The target was a pyridoxal-phosphate dependent enzyme from Actinomycetes.

Target sequence: MPLPNPPDVPTTVHSHITDAIRAPSLIRLSDNVVLLRFETLKIYAALGAVRALLADGTIRPGDTLVDSSSGIYALALAMVCHRYDLRCHIIASTTVTPTIRAQLEILGATVDQMPAEHDLRLDQNRRVERVRQLLRANPGMHWMRQYHDPVH

Starting nanobody (VHH), numbered sequentially along the chain: EVQLVESGGGLVQAGDSLRLSCTASGRTLSRAAVAWFRQAPGKEREFVSVIRLIDGSTDYADSVRGRFSISADSAKNTVYLQMNSLKPEDTAVYYCAVDRNYIEEKLYEEDFYIHWGQGTQVTVSS

Predicted structure:
Amino acid sequence: MPLPNPPDVPTTVHSHITDAIRAPSLIRLSDNVVLLRFETLKIYAALGAVRALLADGTIRPGDTLVDSSSGIYALALAMVCHRYDLRCHIIASTTVTPTIRAQLEILGATVDQMPAEHDLRLDQNRRVERVRQLLRANPGMHWMRQYHDPVH
Amino acid sequence: EVQLVESGGGLVQAGDSLRLSCTASGRTLSRAAVAWFRQAPGKEREFVSVIRLIDGSTDYADSVRGRFSISADSAKNTVYLQMNSLKPEDTAVYYCAVDRNYIEEKLYEEDFYIHWGQGTQVTVSS
């Protein structure tokens, strides 16, 4: 009862999730179902911004980056911070779901989520004030707010 | 960890010129906003001028526009304030401040700057 030879297909194991960012992929879920997955543009924005900041000396390995966005950029930033030996501190909107929060924490980010608030303008203002308090107490940190769009 | 040292202050006569320097250590000023504020005796600290180091763009308070000029030397990690046609009302302690995390709408507000120098005295006699 010999087992069939495995197919001669190269297998790549990446040393970091950011090395595996590729064009859209196809994932088979069952015999009749195939999922088409796209990488988000936010990972490219975070990668480009962090590389530029490291290249011109604005930040260094071991620094803490602070983000106060709504979640998807924060996930991208947490991945990129792990790659470049950076700490990641997220001041999370009240609207960030428990699923997103858990993903951030699994990636090693510090998550400081705002209290429940239905007025999103008030939540945004409170997040800015929380970031300013954090930066006053920790003046070596770098706030990523102005880098949410790709740096070209 | 960024430290700022102002220099170039002193006593001058009305109509004279003076150049202030603000030198940073510990971190490069790349992509930062650097501002000058001043505080006259008995008054609140007020905005004087700002430069954005990513593109070199500048702005000035109305009271100094056309007389003061802000510039930078990135190789020396230094920002300058050239003050011409000085008046007695320019007498103040001048502070430089850096915001490595600046917000365009907040460049004129002292509360948004985290790193400050100790200040340099400028006195303009009549």
């Amino acid at each position: 009862m010999p087992l069939p030879n495995p197919p001669d297909v190269p297998t790549t194991v990446h040393s970091h999730i950011t090395d595996a960012i590729r064009a859209p992929s196809l994932i088979r879920l069952s015999d009749n179902v195939v999922l088409l997955r796209f990488e988000t543009l936010k990972i490219y924005a975070a990668l480009g911004a962090v590389r530029a900041l490291l290249a011109d000396g604005t930040i260094r390995p071991g620094d803490t980056l602070v983000d106060s966005s709504s979640g998807i950029y924060a996930l991208a930033l947490a991945m990129v911070c792990h790659r470049y030996d950076l700490r990641c501190h997220i001041i999370a909107s009240t609207t960030v779901t428990p699923t997103i929060r858990a993903q951030l924490e699994i990636l090693g980010a510090t998550v400081d989520q705002m209290p429940a608030e239905h007025d999103l303008r008030l939540d945004q203002n409170r997040r800015v004030e929380r970031v300013r308090q954090l930066l006053r107490a920790n003046p070596g940190m770098h706030w990523m707010r102005q880098y949410h769009d790709p740096v070209h | 960890e960024v430290q700022l040292v102002e220099s170039g202050g002193g006593l001058v006569q009305a109509g004279d010129s003076l150049r202030l320097s603000c030198t940073a250590s510990g971190r490069t000023l790349s992509r930062a906003a650097v501002a000058w504020f001043r505080q006259a005796p008995g008054k609140e600290r007020e905005f004087v001028s700002v430069i954005r180091l990513i593109d070199g763009s500048t702005d000035y308070a109305d009271s100094v526009r056309g007389r003061f000029s802000i510039s930078a030397d990135s190789a020396k990690n230094t920002v300058y304030l050239q003050m011409n046609s000085l008046k007695p009302e320019d007498t103040a302690v001048y502070y430089c401040a850096v915001d490595r995390n600046y917000i365009e709408e907040k460049l004129y507000e002292e509360d948004f700057y985290i790193h400050w120098g100790q200040g340099t005295q400028v006195t303009v006699s009549s």

All structures and outcomes below came from computational prediction, and none was measured in an experiment.

## Mutant 1: positions 31 and 114

The predicted effect on binding of mutating the binder's Arg31 to Lys and Ile114 to Phe was negative, so the starting design remained the baseline. Arg31, in CDR1, had formed a salt bridge with target Asp56, and Ile114, in CDR3, had rested against target Leu135. The mutant could not be placed reliably on the target. Lysine's shorter reach or phenylalanine's bulk may have been responsible, but neither was tested alone.

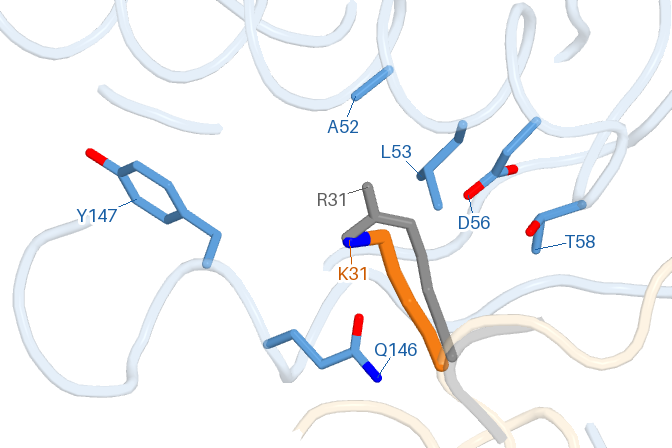
Arg31 to Lys, with the old side chain in gray, the new one in orange and target residues, including Leu53, Asp56 and Thr58, in blue. The close-ups each come from a single predicted structure, whose polar contacts are dashed; the text counts only contacts that most of the models share.

## Mutant 2: position 27

In the Arg27 to Val mutant, the binder's predicted hold on the target was weaker. This CDR1 arginine had paired with target Asp63 and hydrogen-bonded to the backbone of target Thr58, despite lying near the like charge of target Arg60. No dependable binding mode emerged with valine. Losing the polar contacts probably outweighed any relief from repulsion.

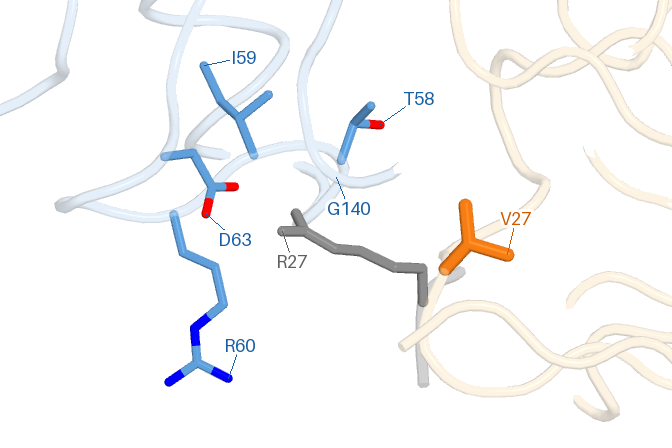
Arg27 to Val beside target Thr58, Arg60 and Asp63.

## Mutant 3: position 27

After mutation of Arg27 to Lys, the binder was predicted to hold the target more loosely than the baseline did. Although the positive charge was preserved, the arrangement of the complex became uncertain. This suggested that engaging the target loop around Asp63 required arginine's length or its flat guanidinium group as well as its charge.

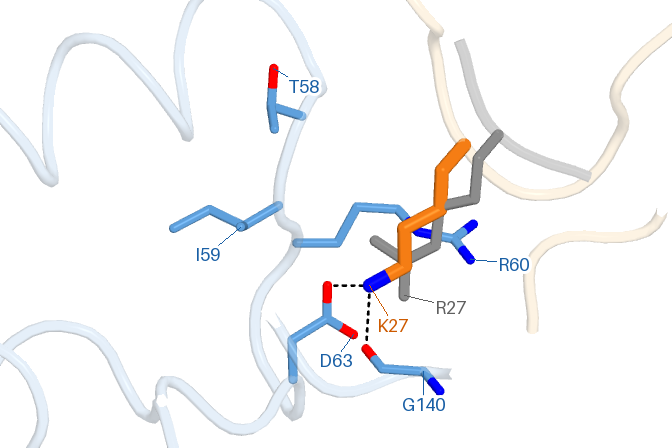
Arg27 to Lys with target Thr58, Arg60 and Asp63.

## Mutant 4: positions 28 and 111

Mutating Thr28 to Ile and Asp111 to Glu had a negative effect on computed binding. In CDR1, Thr28 had only grazed target Asp56, Gly57 and Thr58, while in CDR3, Asp111 had brushed target Arg132 and Arg136. The mutant had no well-defined position on the target, a result these marginal contacts did not explain.

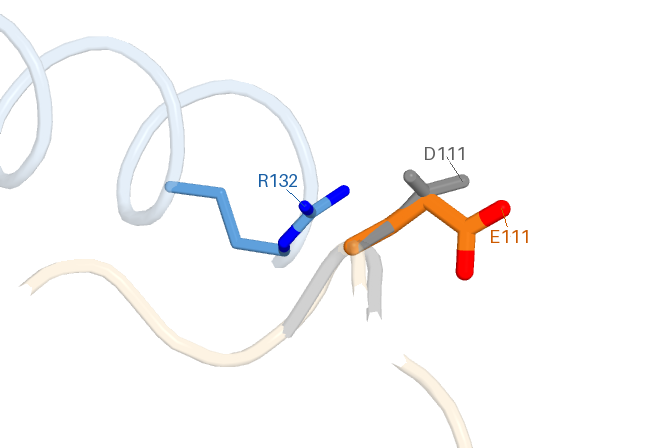
Asp111 to Glu near target Arg132, with the mutant superimposed on the earlier design's pose.

## Mutant 5: positions 100 and 102

With Arg100 to Lys and Tyr102 to Lys, both in CDR3, the modelled hold on the target was weaker. Arg100 had hydrogen-bonded to the backbone of target Thr58, whereas Tyr102 had scarcely reached target Gln146. The new complex was too uncertain for contacts to be assigned. Disruption of the hydrogen bond was a plausible cause, although removal of the aromatic ring could also have contributed.

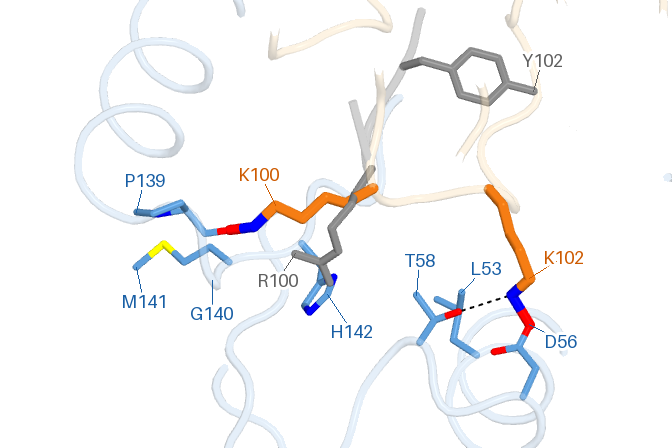
Arg100 to Lys and Tyr102 to Lys, with target residues including Asp56, Thr58 and His142.

## Mutant 6: positions 26 and 100

After mutation of Gly26 to Thr and Arg100 to Ile, the binder was expected to grip the target less tightly than the baseline. The backbone of Gly26, in CDR1, had hydrogen-bonded to target Arg60. No trustworthy placement was obtained for the mutant. Threonine restricts backbone angles that glycine allows, and an isoleucine side chain cannot replace the hydrogen bond from Arg100 to target Thr58, so either mutation could have been costly.

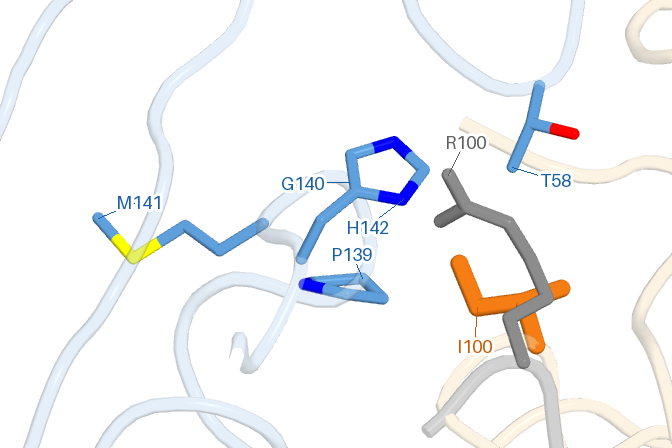
Arg100 to Ile beside target Thr58 and the segment from Pro139 to His142.

## Mutant 7: positions 27 and 100

The combined effect of Arg27 to Gly and Arg100 to His on predicted binding was negative. Both arginines had hydrogen-bonded to the backbone of target Thr58, and Arg27 had also paired with target Asp63. Without them, the binder's orientation was unresolved. Glycine has no side chain and histidine is shorter and mostly uncharged, so presumably neither could stand in for arginine.

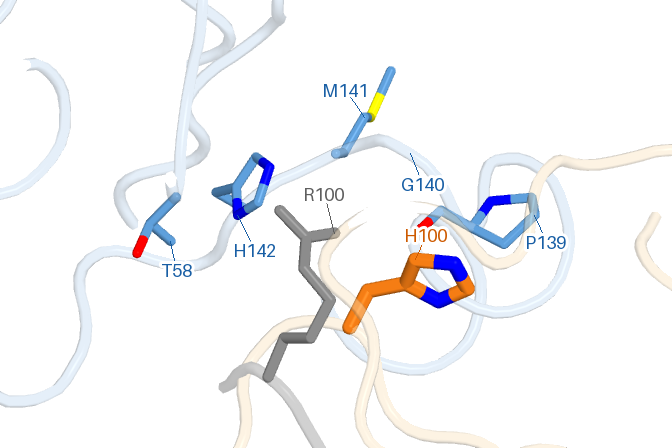
Arg100 to His with target Thr58, Pro139, Gly140, Met141 and His142.

## Mutant 8: positions 100 and 101

In the mutant carrying Arg100 to Tyr and Asn101 to Lys, the computed hold was weaker, and the starting design was again retained. Asn101, in CDR3, had lain against target His142 and Trp143 and hydrogen-bonded to the Trp143 backbone. The prediction gave no convincing complex. With Arg100 also replaced, the binder may have lost its attachments to two target loops at once.

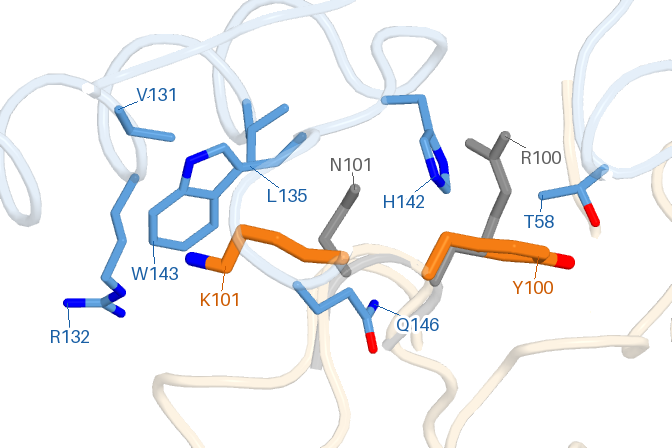
Arg100 to Tyr and Asn101 to Lys, overlaid on the earlier design's pose, with target residues including Thr58, Leu135, His142 and Trp143.

## Mutant 9: positions 103 and 114

After mutation of Ile103 to Leu and Ile114 to Leu in CDR3, the binder was predicted to hold the target more tightly, and this mutant became the baseline. Leu114 kept the contact with target Leu135 and also reached Arg136 on the same helix. Leu103 stayed against target Trp143 but no longer leaned on target Arg145, which gained a salt bridge with binder Glu105. Binder Arg27 lost its hydrogen bond to target Thr58.

Leucine branches farther from the backbone than isoleucine, which may have suited the helix surface. The new salt bridge could also have helped, and the two mutations' contributions were not separated.

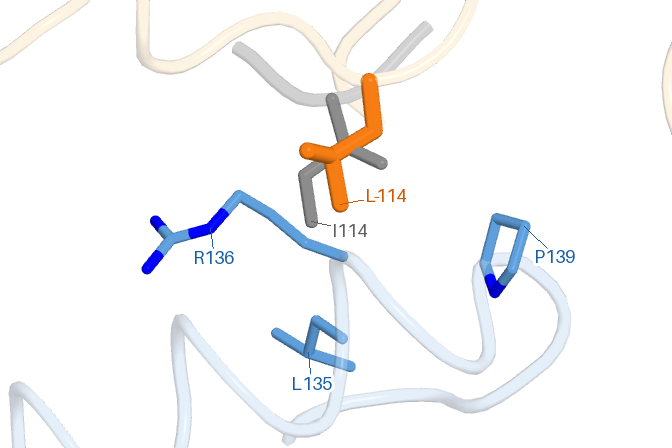
Ile114 to Leu beside target Leu135, Arg136 and Pro139.

## Mutant 10: position 27

The predicted effect of Arg27 to Met on binding was strongly negative. In the new baseline, Arg27 had lain along target Arg60 while keeping its salt bridge to target Asp63. Methionine is long and flexible but uncharged, and it left the binding mode undetermined. Together with the valine and lysine results, this pointed to a need for both arginine's charge and its shape.

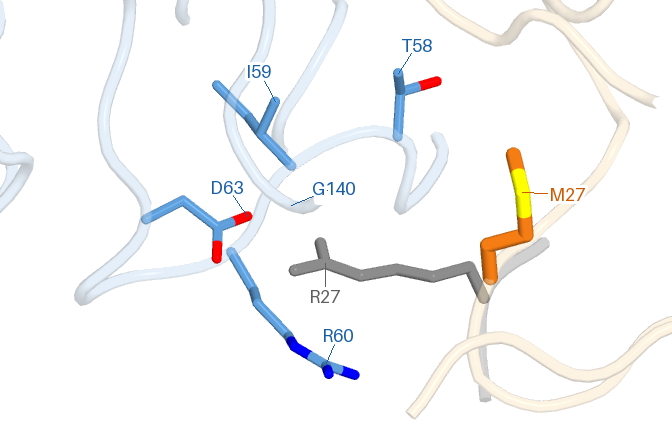
Arg27 to Met near target Thr58, Arg60 and Asp63, with the mutant laid onto the earlier design's pose.

## Mutant 11: positions 100 and 115

With Arg100 to Tyr and His115 to Lys, the binder's modelled hold was much weaker. His115, in CDR3, had sat against target Pro139 and hydrogen-bonded to its backbone, while Arg100 had bonded to the backbone of target Thr58. No reliable interface was obtained. A rigid ring at 100 and a flexible amine at 115 may each have been poorly shaped for these contacts.

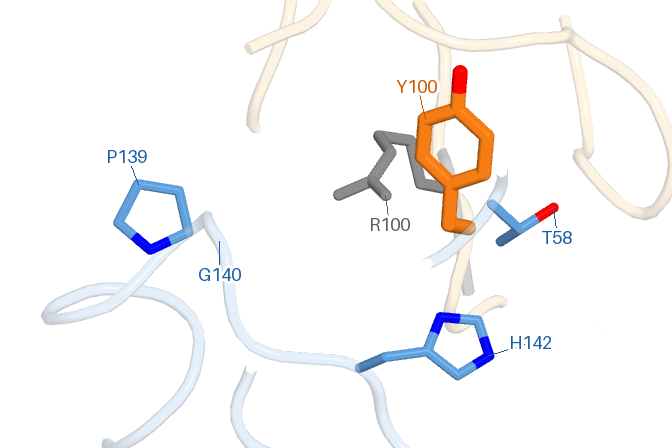
Arg100 to Tyr with target Thr58, Pro139, Gly140 and His142.

## Mutant 12: position 100

After mutation of Arg100 to Lys alone, the binder was predicted to hold on far more loosely than the baseline. Even this conservative exchange left its placement in doubt. Positive charge therefore appeared insufficient, probably because the hydrogen bond to the backbone of target Thr58 depended on the reach and geometry of arginine.

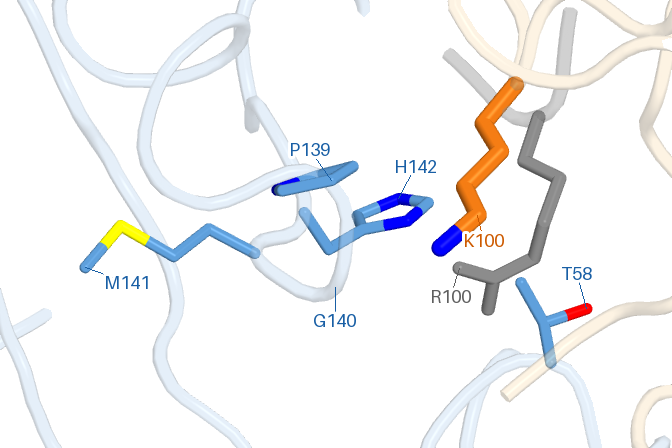
Arg100 to Lys beside target Thr58 and the segment from Pro139 to His142.

## Mutant 13: position 101

Mutating Asn101 to Gly had a large negative effect on computed binding. Asn101 had nestled against target Trp143 and hydrogen-bonded to its backbone, and no credible complex was found without it. Glycine removed a compact polar side chain and may also have made CDR3 too flexible to present its other contacts.

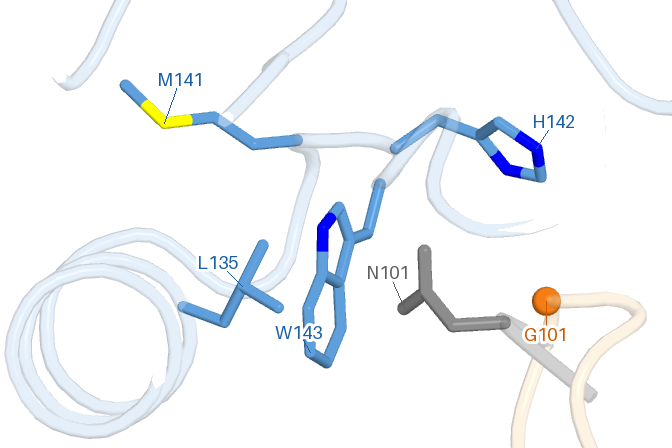
Asn101 to Gly with target Leu135, Met141, His142 and Trp143.

## Mutant 14: position 30

In the Ser30 to Ile mutant, the predicted hold on the target was stronger, and the mutation was added to the baseline. This CDR1 serine had made only glancing contact with target Asp56 and Thr58, whereas isoleucine settled against Asp56. The larger side chain probably filled space beside the target helix, since even a charged residue offers carbon atoms for packing.

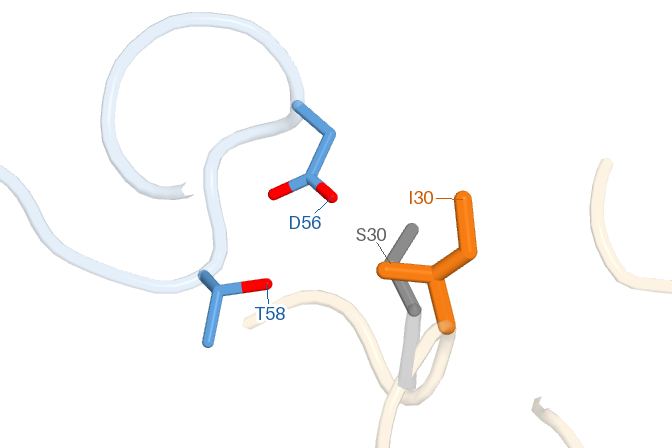
Ser30 to Ile beside target Asp56 and Thr58.

## Mutant 15: positions 101 and 115

After mutation of Asn101 to Met and His115 to Met, the binder's expected grip was far looser than the baseline's. Asn101 and His115 had each combined close packing with a hydrogen bond to the target backbone, at Trp143 and Pro139 respectively. The mutant could not be positioned with confidence. A methionine side chain cannot donate such bonds, which suggested that nonpolar bulk was inadequate at one or both positions.

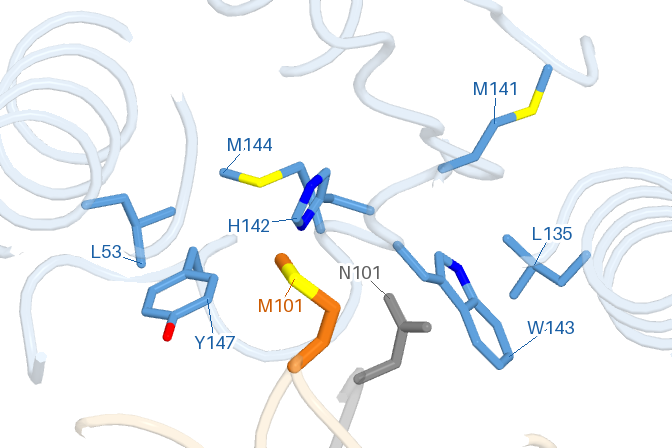
Asn101 to Met among target residues including Leu135, His142 and Trp143.

## Mutant 16: positions 33 and 53

The predicted effect of mutating the binder's Ala33 to Asn and Leu53 to Ile was positive, and both mutations entered the baseline. Neither position, in CDR1 and CDR2 respectively, touched the target consistently before or after. Elsewhere, binder Arg100 gained a backbone hydrogen bond to target His142, and binder Leu103 lost its packing against target Trp143. An indirect adjustment of the loops was possible, but the contacts did not reveal which mutation mattered.

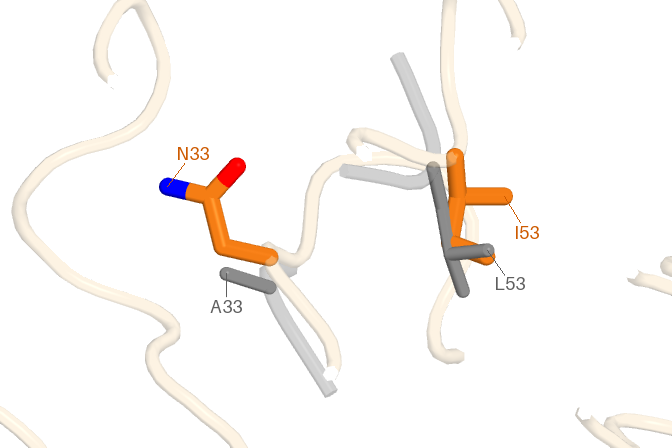
Ala33 to Asn and Leu53 to Ile in the binder, with no target residue close enough to be drawn.

## Mutant 17: position 104

In the Glu104 to Gln mutant, the computed hold was weaker, so the baseline was kept. Glu104, in CDR3, had made no persistent target contact, and glutamine only skimmed target Gln146. Binder Tyr102 came to rest on Gln146, while binder Leu114 lost its contact with target Pro139. That loss, or the removal of a negative charge from a loop facing several target arginines, may have accounted for the decline.

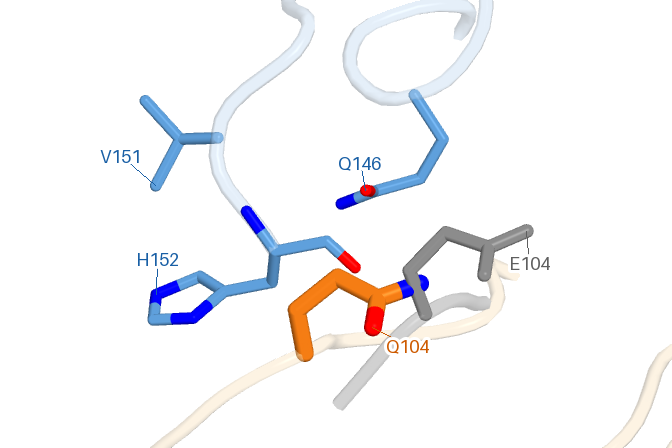
Glu104 to Gln near target Gln146, Val151 and His152, with the old binder superimposed on the new pose.

## Final design and target preferences

Mutant 16 was the best design overall, carrying Ser30 to Ile, Ala33 to Asn, Leu53 to Ile, Ile103 to Leu and Ile114 to Leu. Its predicted binding was far better than that of the starting design, although confidence in the modelled interface was moderate.

Final sequence: EVQLVESGGGLVQAGDSLRLSCTASGRTLIRANVAWFRQAPGKEREFVSVIRIIDGSTDYADSVRGRFSISADSAKNTVYLQMNSLKPEDTAVYYCAVDRNYLEEKLYEEDFYLHWGQGTQVTVSS

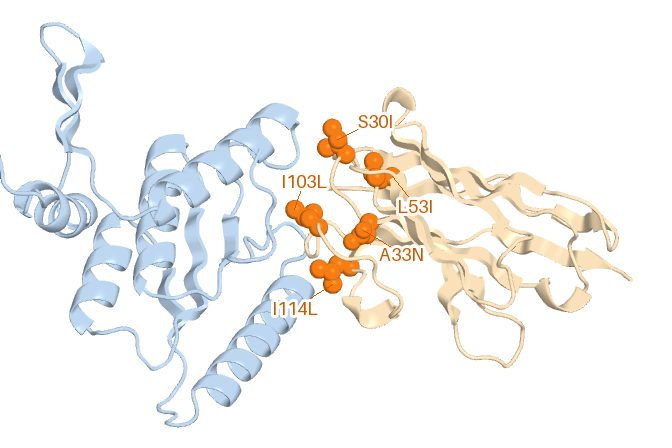
The whole final complex, with the target in pale blue, the binder in pale orange and side chains that differ from the start as orange spheres.

The predictions favored keeping specific polar side chains against the target's loops: Arg27 to pair with target Asp63, Arg100 to reach the backbone of target Thr58, and Asn101 to meet the backbone of target Trp143. Single mutations supported each of these. Binder Gly26, Arg31 and His115, which engaged target Arg60, Asp56 and Pro139 respectively, also appeared worth keeping, although they were changed only in double mutants.

Around these anchors, the favored design placed aliphatic side chains against the target's helices, with Ile30 on target Asp56 and Leu114 on target Leu135, Arg136 and the nearby loop residue Pro139. Binder Phe112 lay against target Arg132, Tyr102 covered target Trp143 and Arg145, and Glu105 gave Arg145 an acidic partner. Predicted gains came from modest changes in side-chain size and shape that left the anchors in place. The predictions argued against neutralizing Glu104, removing the side chain of Asn101, or replacing Arg27 or Arg100, even with lysine.